# Side-chain changes in an antibody designed against LFE_0963

The target is the bacterial putative regulatory protein LFE_0963.

Target sequence: MSSRTQAFVNIGLGNVVAMGHIISIVGVNSAPVRRMREAAQEKNLLIDASEGRRTRSVIIMDSGHIILSALQPETLGNRMNGREEDSDAGDSE

Starting antibody Fv, numbered sequentially along each chain: VH: QVQLVQSGAEVKKPGSSVKVSCKASGGSSNNYIISWVRQAPGQGLEYLGWIALRYGFAKYNEKFKGRVTITADKSTSTAYMELSSLRSEDTAVYYCAREDPLVPGGDFSLAYWGQGTMVTVSS VL: DVVMTQSPLSLPVTLGQPASISCRSSQSLVDSDGDSYLYWFQQRPGQSPRRLIYKASNRDSGVPDRFSGSGSGTDFTLKISRVEAEDVGVYYCMQGLQTIATFGQGTKLEIK

Computed backbone of the complex, before any changes:
Amino acid sequence: MSSRTQAFVNIGLGNVVAMGHIISIVGVNSAPVRRMREAAQEKNLLIDASEGRRTRSVIIMDSGHIILSALQPETLGNRMNGREEDSDAGDSE
Amino acid sequence: QVQLVQSGAEVKKPGSSVKVSCKASGGSSNNYIISWVRQAPGQGLEYLGWIALRYGFAKYNEKFKGRVTITADKSTSTAYMELSSLRSEDTAVYYCAREDPLVPGGDFSLAYWGQGTMVTVSS
Amino acid sequence: DVVMTQSPLSLPVTLGQPASISCRSSQSLVDSDGDSYLYWFQQRPGQSPRRLIYKASNRDSGVPDRFSGSGSGTDFTLKISRVEAEDVGVYYCMQGLQTIATFGQGTKLEIK
Repeated sequence: MSSRTQAFVNIGLGNVVAMGHIISIVGVNSAPVRRMREAAQEKNLLIDASEGRRTRSVIIMDSGHIILSALQPETLGNRMNGREEDSDAGDSE
Repeated sequence: QVQLVQSGAEVKKPGSSVKVSCKASGGSSNNYIISWVRQAPGQGLEYLGWIALRYGFAKYNEKFKGRVTITADKSTSTAYMELSSLRSEDTAVYYCAREDPLVPGGDFSLAYWGQGTMVTVSS
Repeated sequence: DVVMTQSPLSLPVTLGQPASISCRSSQSLVDSDGDSYLYWFQQRPGQSPRRLIYKASNRDSGVPDRFSGSGSGTDFTLKISRVEAEDVGVYYCMQGLQTIATFGQGTKLEIK
């Protein structure tokens, strides 16, 4: 048997998630997304990695967790594909 | 090719309960939301509530507080709406509608509708 | 609760003429993304509702271009540039901002 690659993506502010467990990354503010976020929060499955900054992405995990990120969906997609230069260099200071 | 198929028409007495089913086909996962909407004869649309199948979490319009229960069976992709303590004014067509929050780039708020289930409450 | 108010409630129209339906919400439907979460539905006689317009102005696939939505915030309009016989039915606006949606009363469009 083989294990999955343990590749991670930086979702901003020093936070990482396992790429192999991401179902989708969607924008933030349609009613269906808000309903899904509310349901996850009520089940203690909402993780806020935006840390009080404006949420720009909703990351849907195969575990049932929903993770909020301040990064745009396109930025996260580019990082996952290896095409994004690290735009959070200021955060590392 | 998403289809929502609802259970058949029901005739009920005041004070009883009704449970309407809504089976989704053509979907691949339990990552969607089923909403319930009703329409009394000659009247407008009234939103009852919704369920996120992924979490088994439902939320209700406060107008129906204590009388409506929305549940789901993830293994059969079926949502249920139960309305208790039926009154004559509950006579209506009950619709389920589906929305897919996990589809990037789209807005699928109430995008797919079932055929409706007539519930008649008569003494 | 967000209250949705449509006018007119009855709209007799001559074939080939324009029609206009107004919808007003008791609260702004603009969210932090700048979009207005206002939706239009058509219900033909004997059928389930079907969505025509999402987020105030975006036509769903398969909806004829004679249908258009406009407005922002609290005041919205659905226009039909040239009414056809198949347009007979009831039109509903809906707010999709809150997780419990609300509909307007409906506007019955008839050919006179």

The structures here are computed rather than measured, so read every binding effect as a prediction.

## Candidate 1

The changes are heavy-chain K59R + light-chain D33N + light-chain Y37F. Lys59 forms a salt bridge with target Glu38, while Asp33 and Tyr37 touch target Asn29, with Tyr37 hydrogen bonding to its backbone. Here's what the set does: it leaves predicted affinity about unchanged, so the starting design remains the incumbent, the best so far.

Arg59 keeps the salt bridge. Phe37 loses its hydrogen bond, but Asn33 gains one to target Asn29, which may compensate.

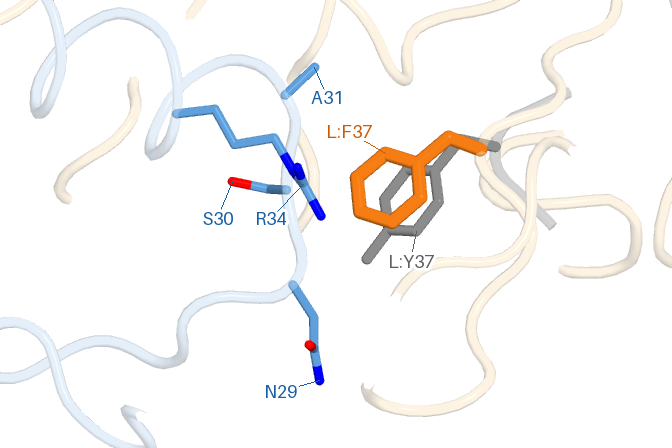
Light-chain Y37F, with the old side chain gray, the new one orange, and target Asn29, Ser30, Ala31 and Arg34 blue. Only one of the repeated predictions is pictured each time, with dashes for its possible hydrogen bonds; a bond that most other predictions lack is treated as absent in the text.

## Candidate 2

Heavy-chain W50E + light-chain L97Y replaces a tryptophan lying against target Arg35 and a leucine whose backbone hydrogen bonds to target Arg34. This variant is predicted to bind far less avidly than the incumbent.

It has no reliable modeled placement, so contacts cannot explain the drop. Losing the broad tryptophan ring is one plausible cause.

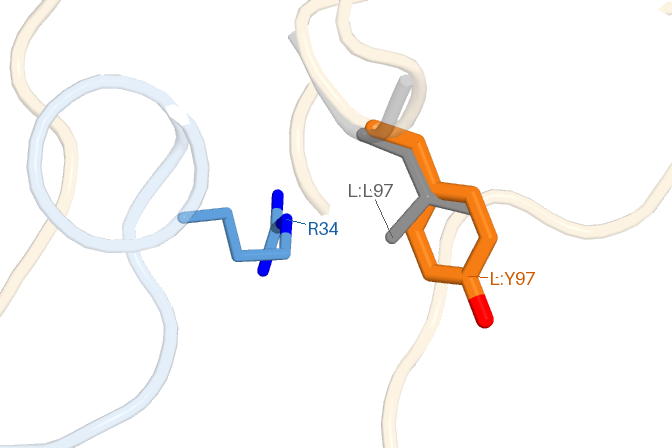
Light-chain L97Y beside target Arg34, overlaid on the incumbent's pose.

## Candidate 3

Next comes heavy-chain Y55L + P101F. Tyr55 nestles among target Met36, Ala39, Ala40, Lys43 and Leu45 and hydrogen bonds to the target's Gly64 backbone. Pro101 covers target Pro32, Val33 and Met36. Against the incumbent, predicted affinity is lower.

Phe101 keeps proline's partners, but Leu55 reaches only the alanines, and heavy-chain Arg54 loses its hold on target Met36 and Met61. Leucine probably underfills the tyrosine's site.

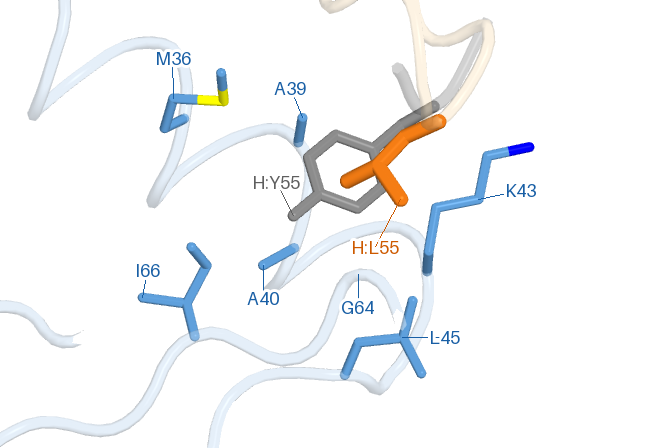
Heavy-chain Y55L among target Met36, Ala39, Ala40, Lys43 and Gly64.

## Candidate 4

Heavy-chain I33Y + S109I alters two residues touching target Pro32, with Ile33 also meeting target Arg35 and Met36. With these in place, the target is predicted to be engaged far worse than by the incumbent.

No dependable complex emerges. Both replacements are larger, so crowding against the target helix is a reasonable guess.

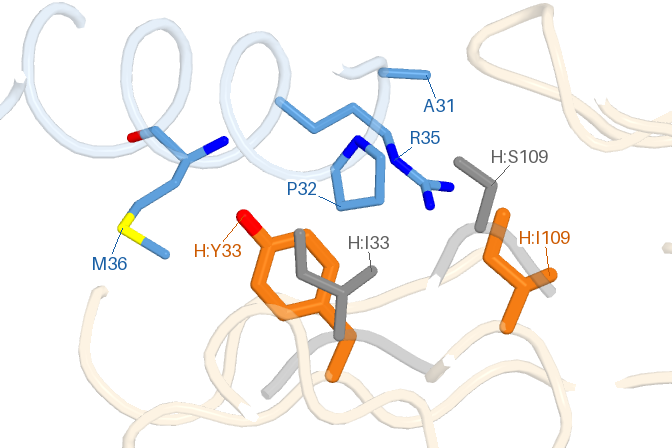
Heavy-chain I33Y + S109I near target Ala31, Pro32, Arg35 and Met36.

## Candidate 5

Heavy-chain I33W + R54V + Y55I changes residues surrounding target Met36. Arg54 and Tyr55 also hydrogen bond to the target backbone at Met61 and Gly64, respectively. Once these are in the sequence, affinity is expected to be far lower.

The binding geometry is uncertain. Valine and isoleucine side chains cannot make those hydrogen bonds, and tryptophan may be too bulky.

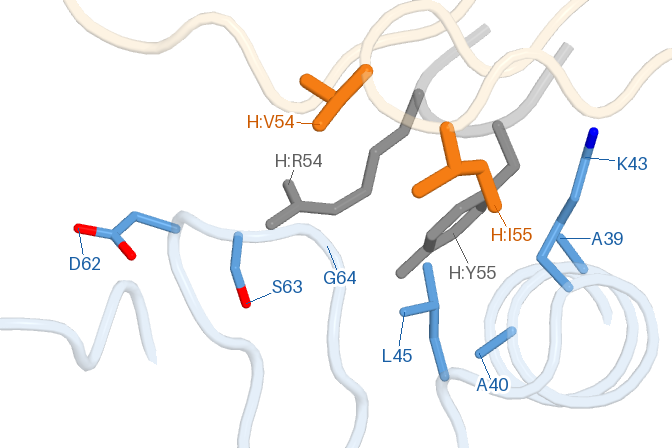
Heavy-chain R54V + Y55I near target Ala39, Lys43, Asp62 and Gly64.

## Candidate 6

In heavy-chain R54F + P101T + F108M, the outgoing arginine contacts target Met36 and Met61, the proline covers target Pro32, Val33 and Met36, and the phenylalanine grazes target Pro32. Here's the predicted effect: affinity stays about the same, and the incumbent stands.

Thr101 preserves proline's contacts, while Phe54 shifts to target Ser63 and Gly64. That packing may offset the lost hydrogen bond to target Met61.

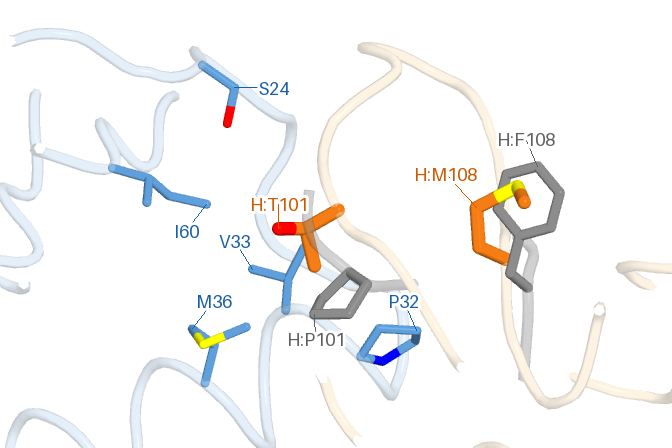
Heavy-chain P101T + F108M near target Ser24, Pro32, Val33, Met36 and Ile60.

## Candidate 7

Heavy-chain F57Y + S109A adds a hydroxyl to a ring resting on target Ala39 and Glu42, and removes one beside target Pro32. The variant is predicted to bind more avidly than the incumbent and replaces it, carrying both changes forward.

Tyr57 hydrogen bonds to target Glu38 and reaches target Lys43. Ala109 still touches the proline, whose nonpolar ring may prefer a methyl group. Either change could be responsible.

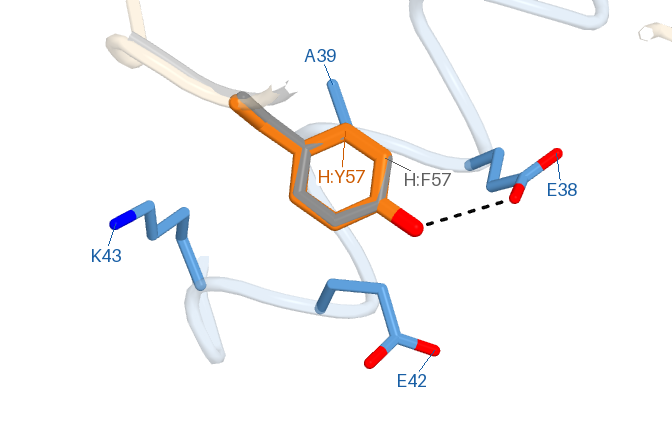
Heavy-chain F57Y beside target Glu38, Ala39, Glu42 and Lys43.

## Candidate 8

This candidate is heavy-chain G56L + light-chain Y37F. Gly56 has no consistent target contact. Tyr37 now lies against target Asn29, Ser30, Ala31 and Arg34, hydrogen bonding to the Ser30 backbone. Relative to the incumbent, predicted affinity is higher, and both changes are kept.

Phe37 retains the packing without the hydrogen bond, and Leu56 stays off the target. Light-chain Asp33 gains a salt bridge to target Arg54 as light-chain Asp31 loses one to target Arg34. Since Y37F was part of a neutral set earlier, Leu56 may help indirectly by shaping its loop.

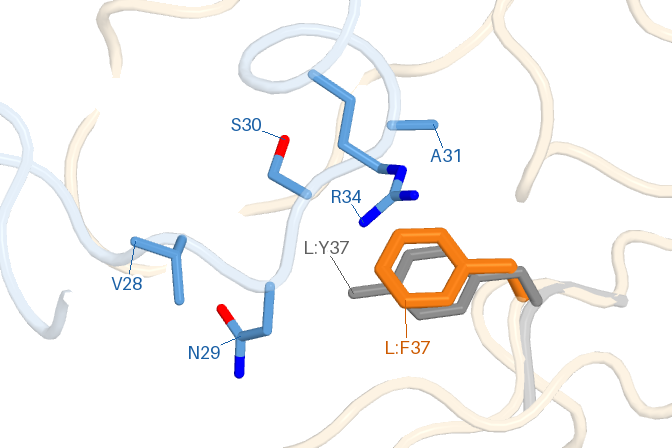
Light-chain Y37F beside target Val28 through Ala31 and Arg34.

## Candidate 9

Heavy-chain W50R + L56N replaces the ring now touching target Arg35 and Ala39, plus a leucine with no steady partner. With this pair in place, predicted engagement is far worse than the incumbent's.

The antibody cannot be placed with confidence. Arg50 might repel target Arg35, but the oppositely charged glutamate also accompanied a large drop, making loss of the ring the simpler explanation.

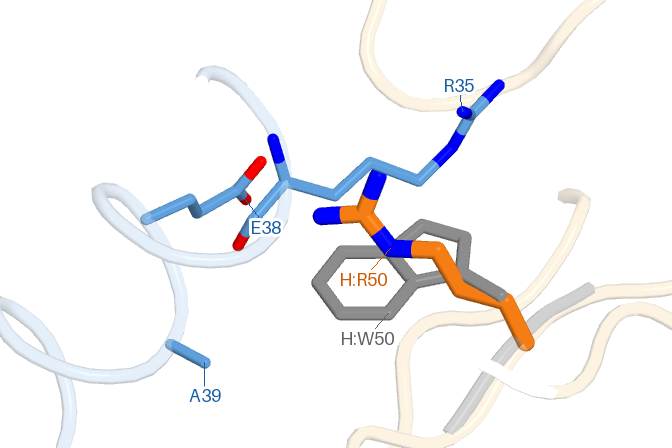
Heavy-chain W50R overlaid on the incumbent's pose near target Arg35, Glu38 and Ala39.

## Candidate 10

The changes are heavy-chain A52V + heavy-chain F108L + light-chain S32D. Ala52 brushes target Met36 and Ala39, Phe108 skims target Pro32, and Ser32's backbone hydrogen bonds to target Arg54. Once they are made, affinity is expected to be about unchanged, so none is kept.

Val52 packs against target Ala39, Leu108 remains peripheral, and Asp32 keeps the backbone bond. Target Met36 trades heavy-chain Ile33 and Arg54 for heavy-chain Leu102, suggesting packing is merely redistributed.

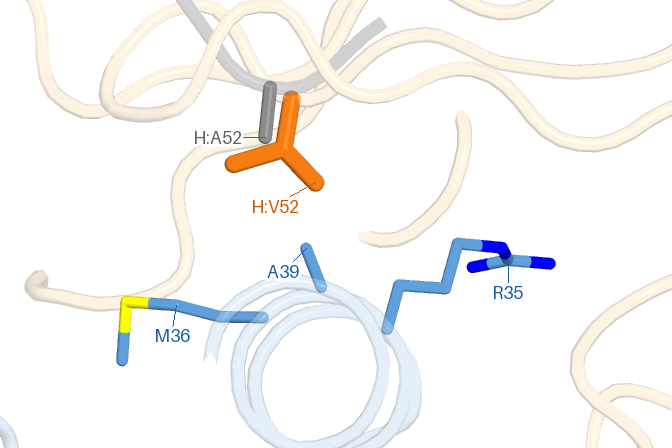
Heavy-chain A52V near target Arg35, Met36 and Ala39.

## Candidate 11

Consider heavy-chain Y57H + heavy-chain A109S + light-chain L97Y. Tyr57 covers target Ala39, Glu42 and Lys43, Ala109 meets target Pro32, and Leu97's backbone bonds to target Arg34. Here's what this does to the binder: it sharply lowers predicted affinity.

His57 no longer reaches the lysine, Ser109 still meets the proline, and Tyr97 adds packing against the arginine. Heavy-chain Leu102 and Asp107 lose hydrogen bonds to target Ser24 and Ala31, hinting that their loop, CDR-H3, has shifted.

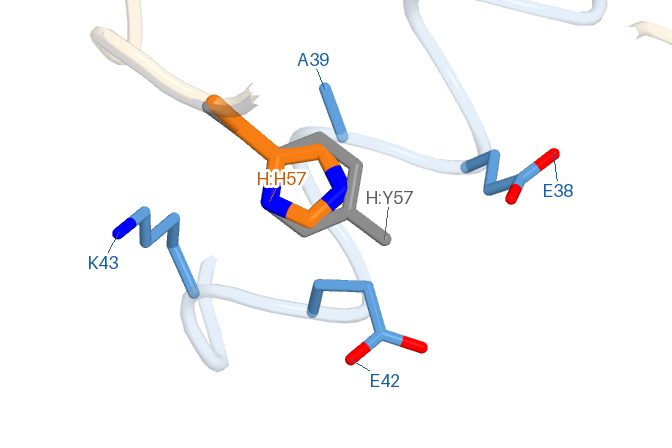
Heavy-chain Y57H beside target Glu38, Ala39, Glu42 and Lys43.

## Candidate 12

Heavy-chain Y55F + heavy-chain K59Y + light-chain S32V alters the polar partners of target Gly64, Glu38 and Arg54, respectively. This variant is expected to bind far less avidly than the incumbent.

Phe55 keeps most of its packing but loses the hydrogen bond. Tyr59 touches the glutamate without a salt bridge, and Val32 only grazes the arginine. Packing apparently cannot replace these polar links together.

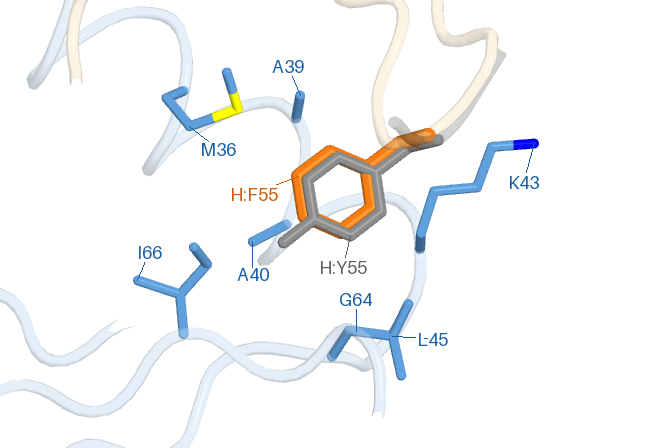
Heavy-chain Y55F among target Met36, Ala39, Leu45, Gly64 and Ile66.

## Candidate 13

Light-chain F37S + I100P replaces the ring against target Asn29, Ser30, Ala31 and Arg34, along with an isoleucine lacking stable target contact. Compared with the incumbent, computed affinity is lower.

Ser37 scarcely reaches target Arg34, and Pro100 stays off the target. Lost ring packing is the likely cost, although proline could also distort its own loop.

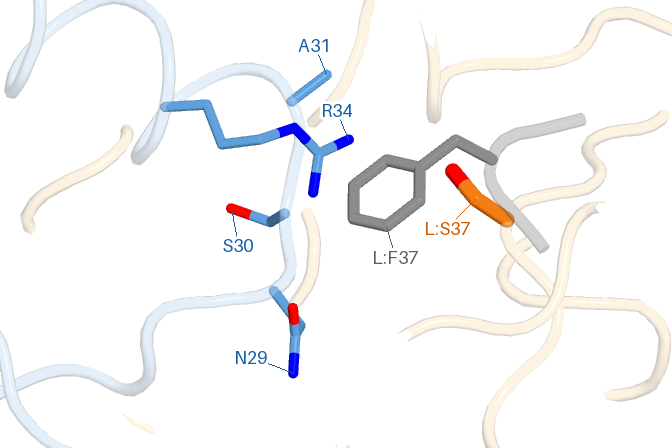
Light-chain F37S beside target Asn29, Ser30, Ala31 and Arg34.

## Candidate 14

In light-chain Y39N + T99E, the old tyrosine brushes target Ala31, while the threonine packs against and hydrogen bonds to target Arg35 and Glu38. With both changes in place, modeled engagement is worse than the incumbent's.

Asn39 makes no lasting contact. Glu99 keeps its backbone bond to the arginine but puts negative charge beside target Glu38, probably exchanging a hydrogen bond for repulsion.

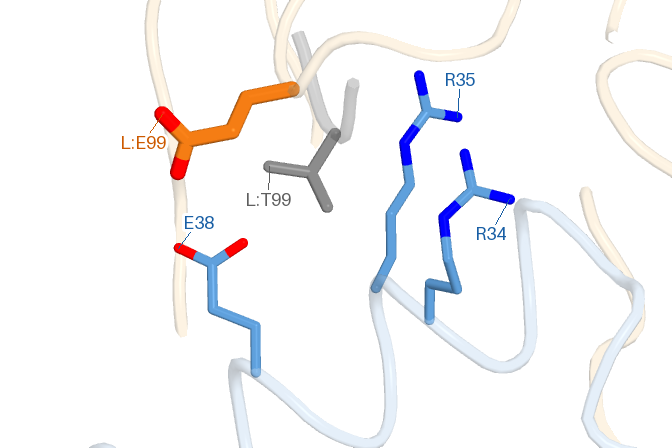
Light-chain T99E near target Arg34, Arg35 and Glu38.

## Candidate 15

The set is heavy-chain Y57F + heavy-chain F108N + light-chain L97D. Tyr57 rests on target Ala39, Glu42 and Lys43, Phe108 skims target Pro32, and Leu97 holds target Arg34 through its own backbone. Once these are in the sequence, affinity is predicted to be higher, making this the new incumbent.

Phe57 keeps the ring's contacts, and Asn108 stays peripheral. Asp97 adds a salt bridge to target Arg34 while retaining the backbone bond. That charge pairing is the likeliest contributor, though it is never tested alone.

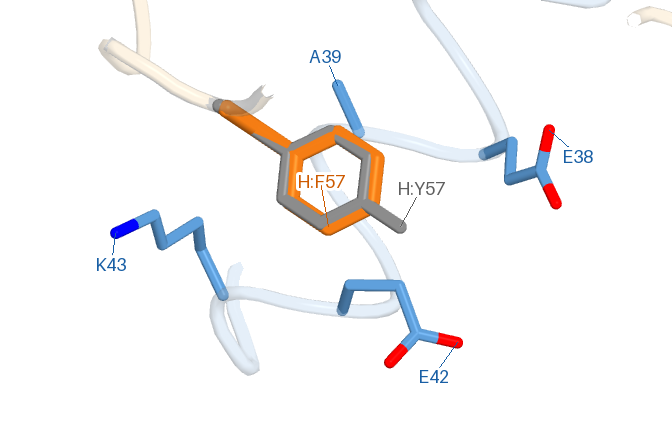
Heavy-chain Y57F beside target Glu38, Ala39, Glu42 and Lys43.

## Candidate 16

Heavy-chain W50E + light-chain D97Q changes the ring on target Arg35 and Ala39 and the aspartate paired with target Arg34. Here's the computed result: affinity falls steeply.

No trustworthy pose is available. Glutamine cannot form the salt bridge, and the earlier Trp50 replacements suggest that the missing ring matters too.

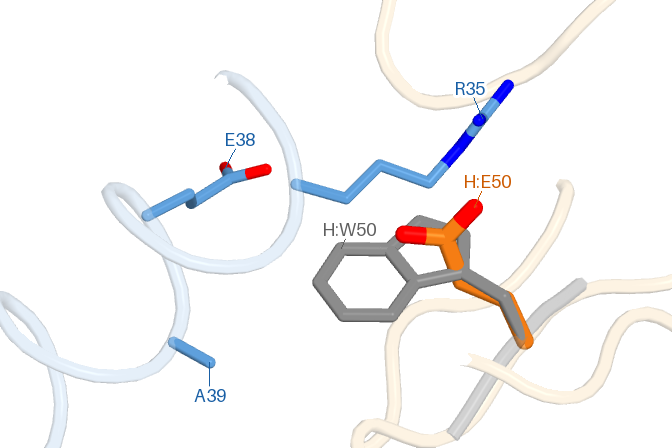
Heavy-chain W50E overlaid on the incumbent's pose near target Arg35, Glu38 and Ala39.

## Candidate 17

Heavy-chain Y55H + K59L swaps the tyrosine between the target's helix and Gly64, and the lysine paired with target Glu38. The variant is predicted to bind far less avidly than the incumbent.

His55 keeps the hydrogen bond to target Gly64 but loses target Lys43 and Leu45. Leu59 hardly reaches the glutamate. Reduced packing and the missing salt bridge may both contribute.

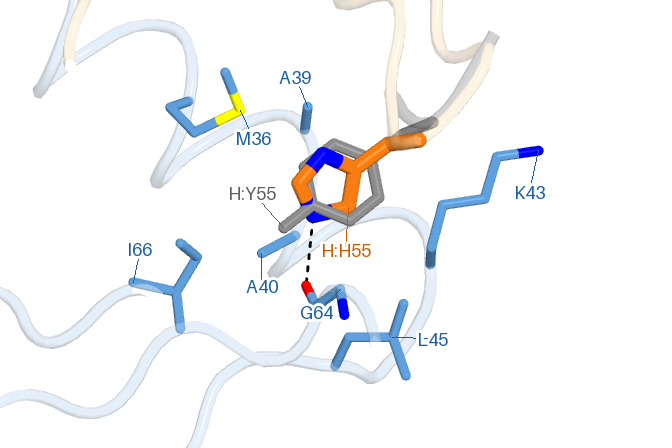
Heavy-chain Y55H among target Met36, Ala39, Lys43, Leu45 and Gly64.

## What this target wants

Candidate 15 is the best overall, with far better predicted binding than the start. It carries heavy-chain G56L + F108N + S109A and light-chain Y37F + L97D.

Final sequence: VH: QVQLVQSGAEVKKPGSSVKVSCKASGGSSNNYIISWVRQAPGQGLEYLGWIALRYLFAKYNEKFKGRVTITADKSTSTAYMELSSLRSEDTAVYYCAREDPLVPGGDNALAYWGQGTMVTVSS VL: DVVMTQSPLSLPVTLGQPASISCRSSQSLVDSDGDSFLYWFQQRPGQSPRRLIYKASNRDSGVPDRFSGSGSGTDFTLKISRVEAEDVGVYYCMQGDQTIATFGQGTKLEIK

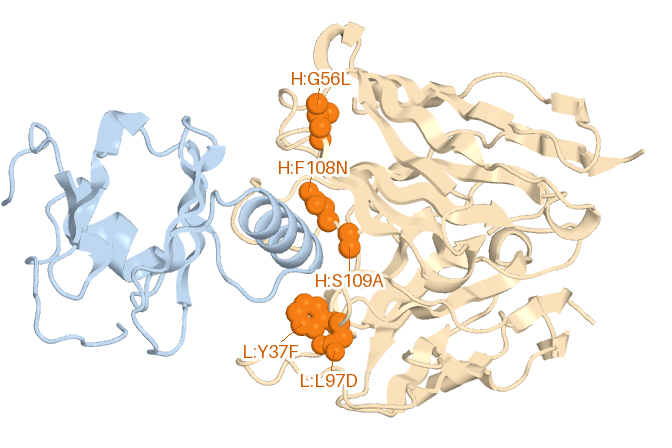
The final complex, with the target pale blue, the binder pale orange, and side chains that differ from the start as orange spheres.

The predictions favor aromatic packing along the target helix from Ala31 to Lys43 and the loop before it. That means heavy-chain Trp50 against target Arg35, heavy-chain Tyr55 spanning target Met36 and Gly64, and phenylalanine or tyrosine at heavy-chain 57 and light-chain 37. Around target Pro32 and Met36, they favor keeping heavy-chain Ile33 and a small residue such as Ala109. Heavy-chain 108 appears permissive.

They also favor complementary polar partners: light-chain Asp97 for target Arg34, heavy-chain Glu99 for target Arg35, light-chain Asp33 for target Arg54, and heavy-chain Lys59 with light-chain Thr99 for target Glu38.

They disfavor replacing heavy-chain Trp50 or Tyr55, enlarging heavy-chain 33 or 109, removing the positive charge at heavy-chain 59, losing the ring at light-chain 37, and placing an acid at light-chain 99. Because every candidate combines changes, each of these preferences is an inference.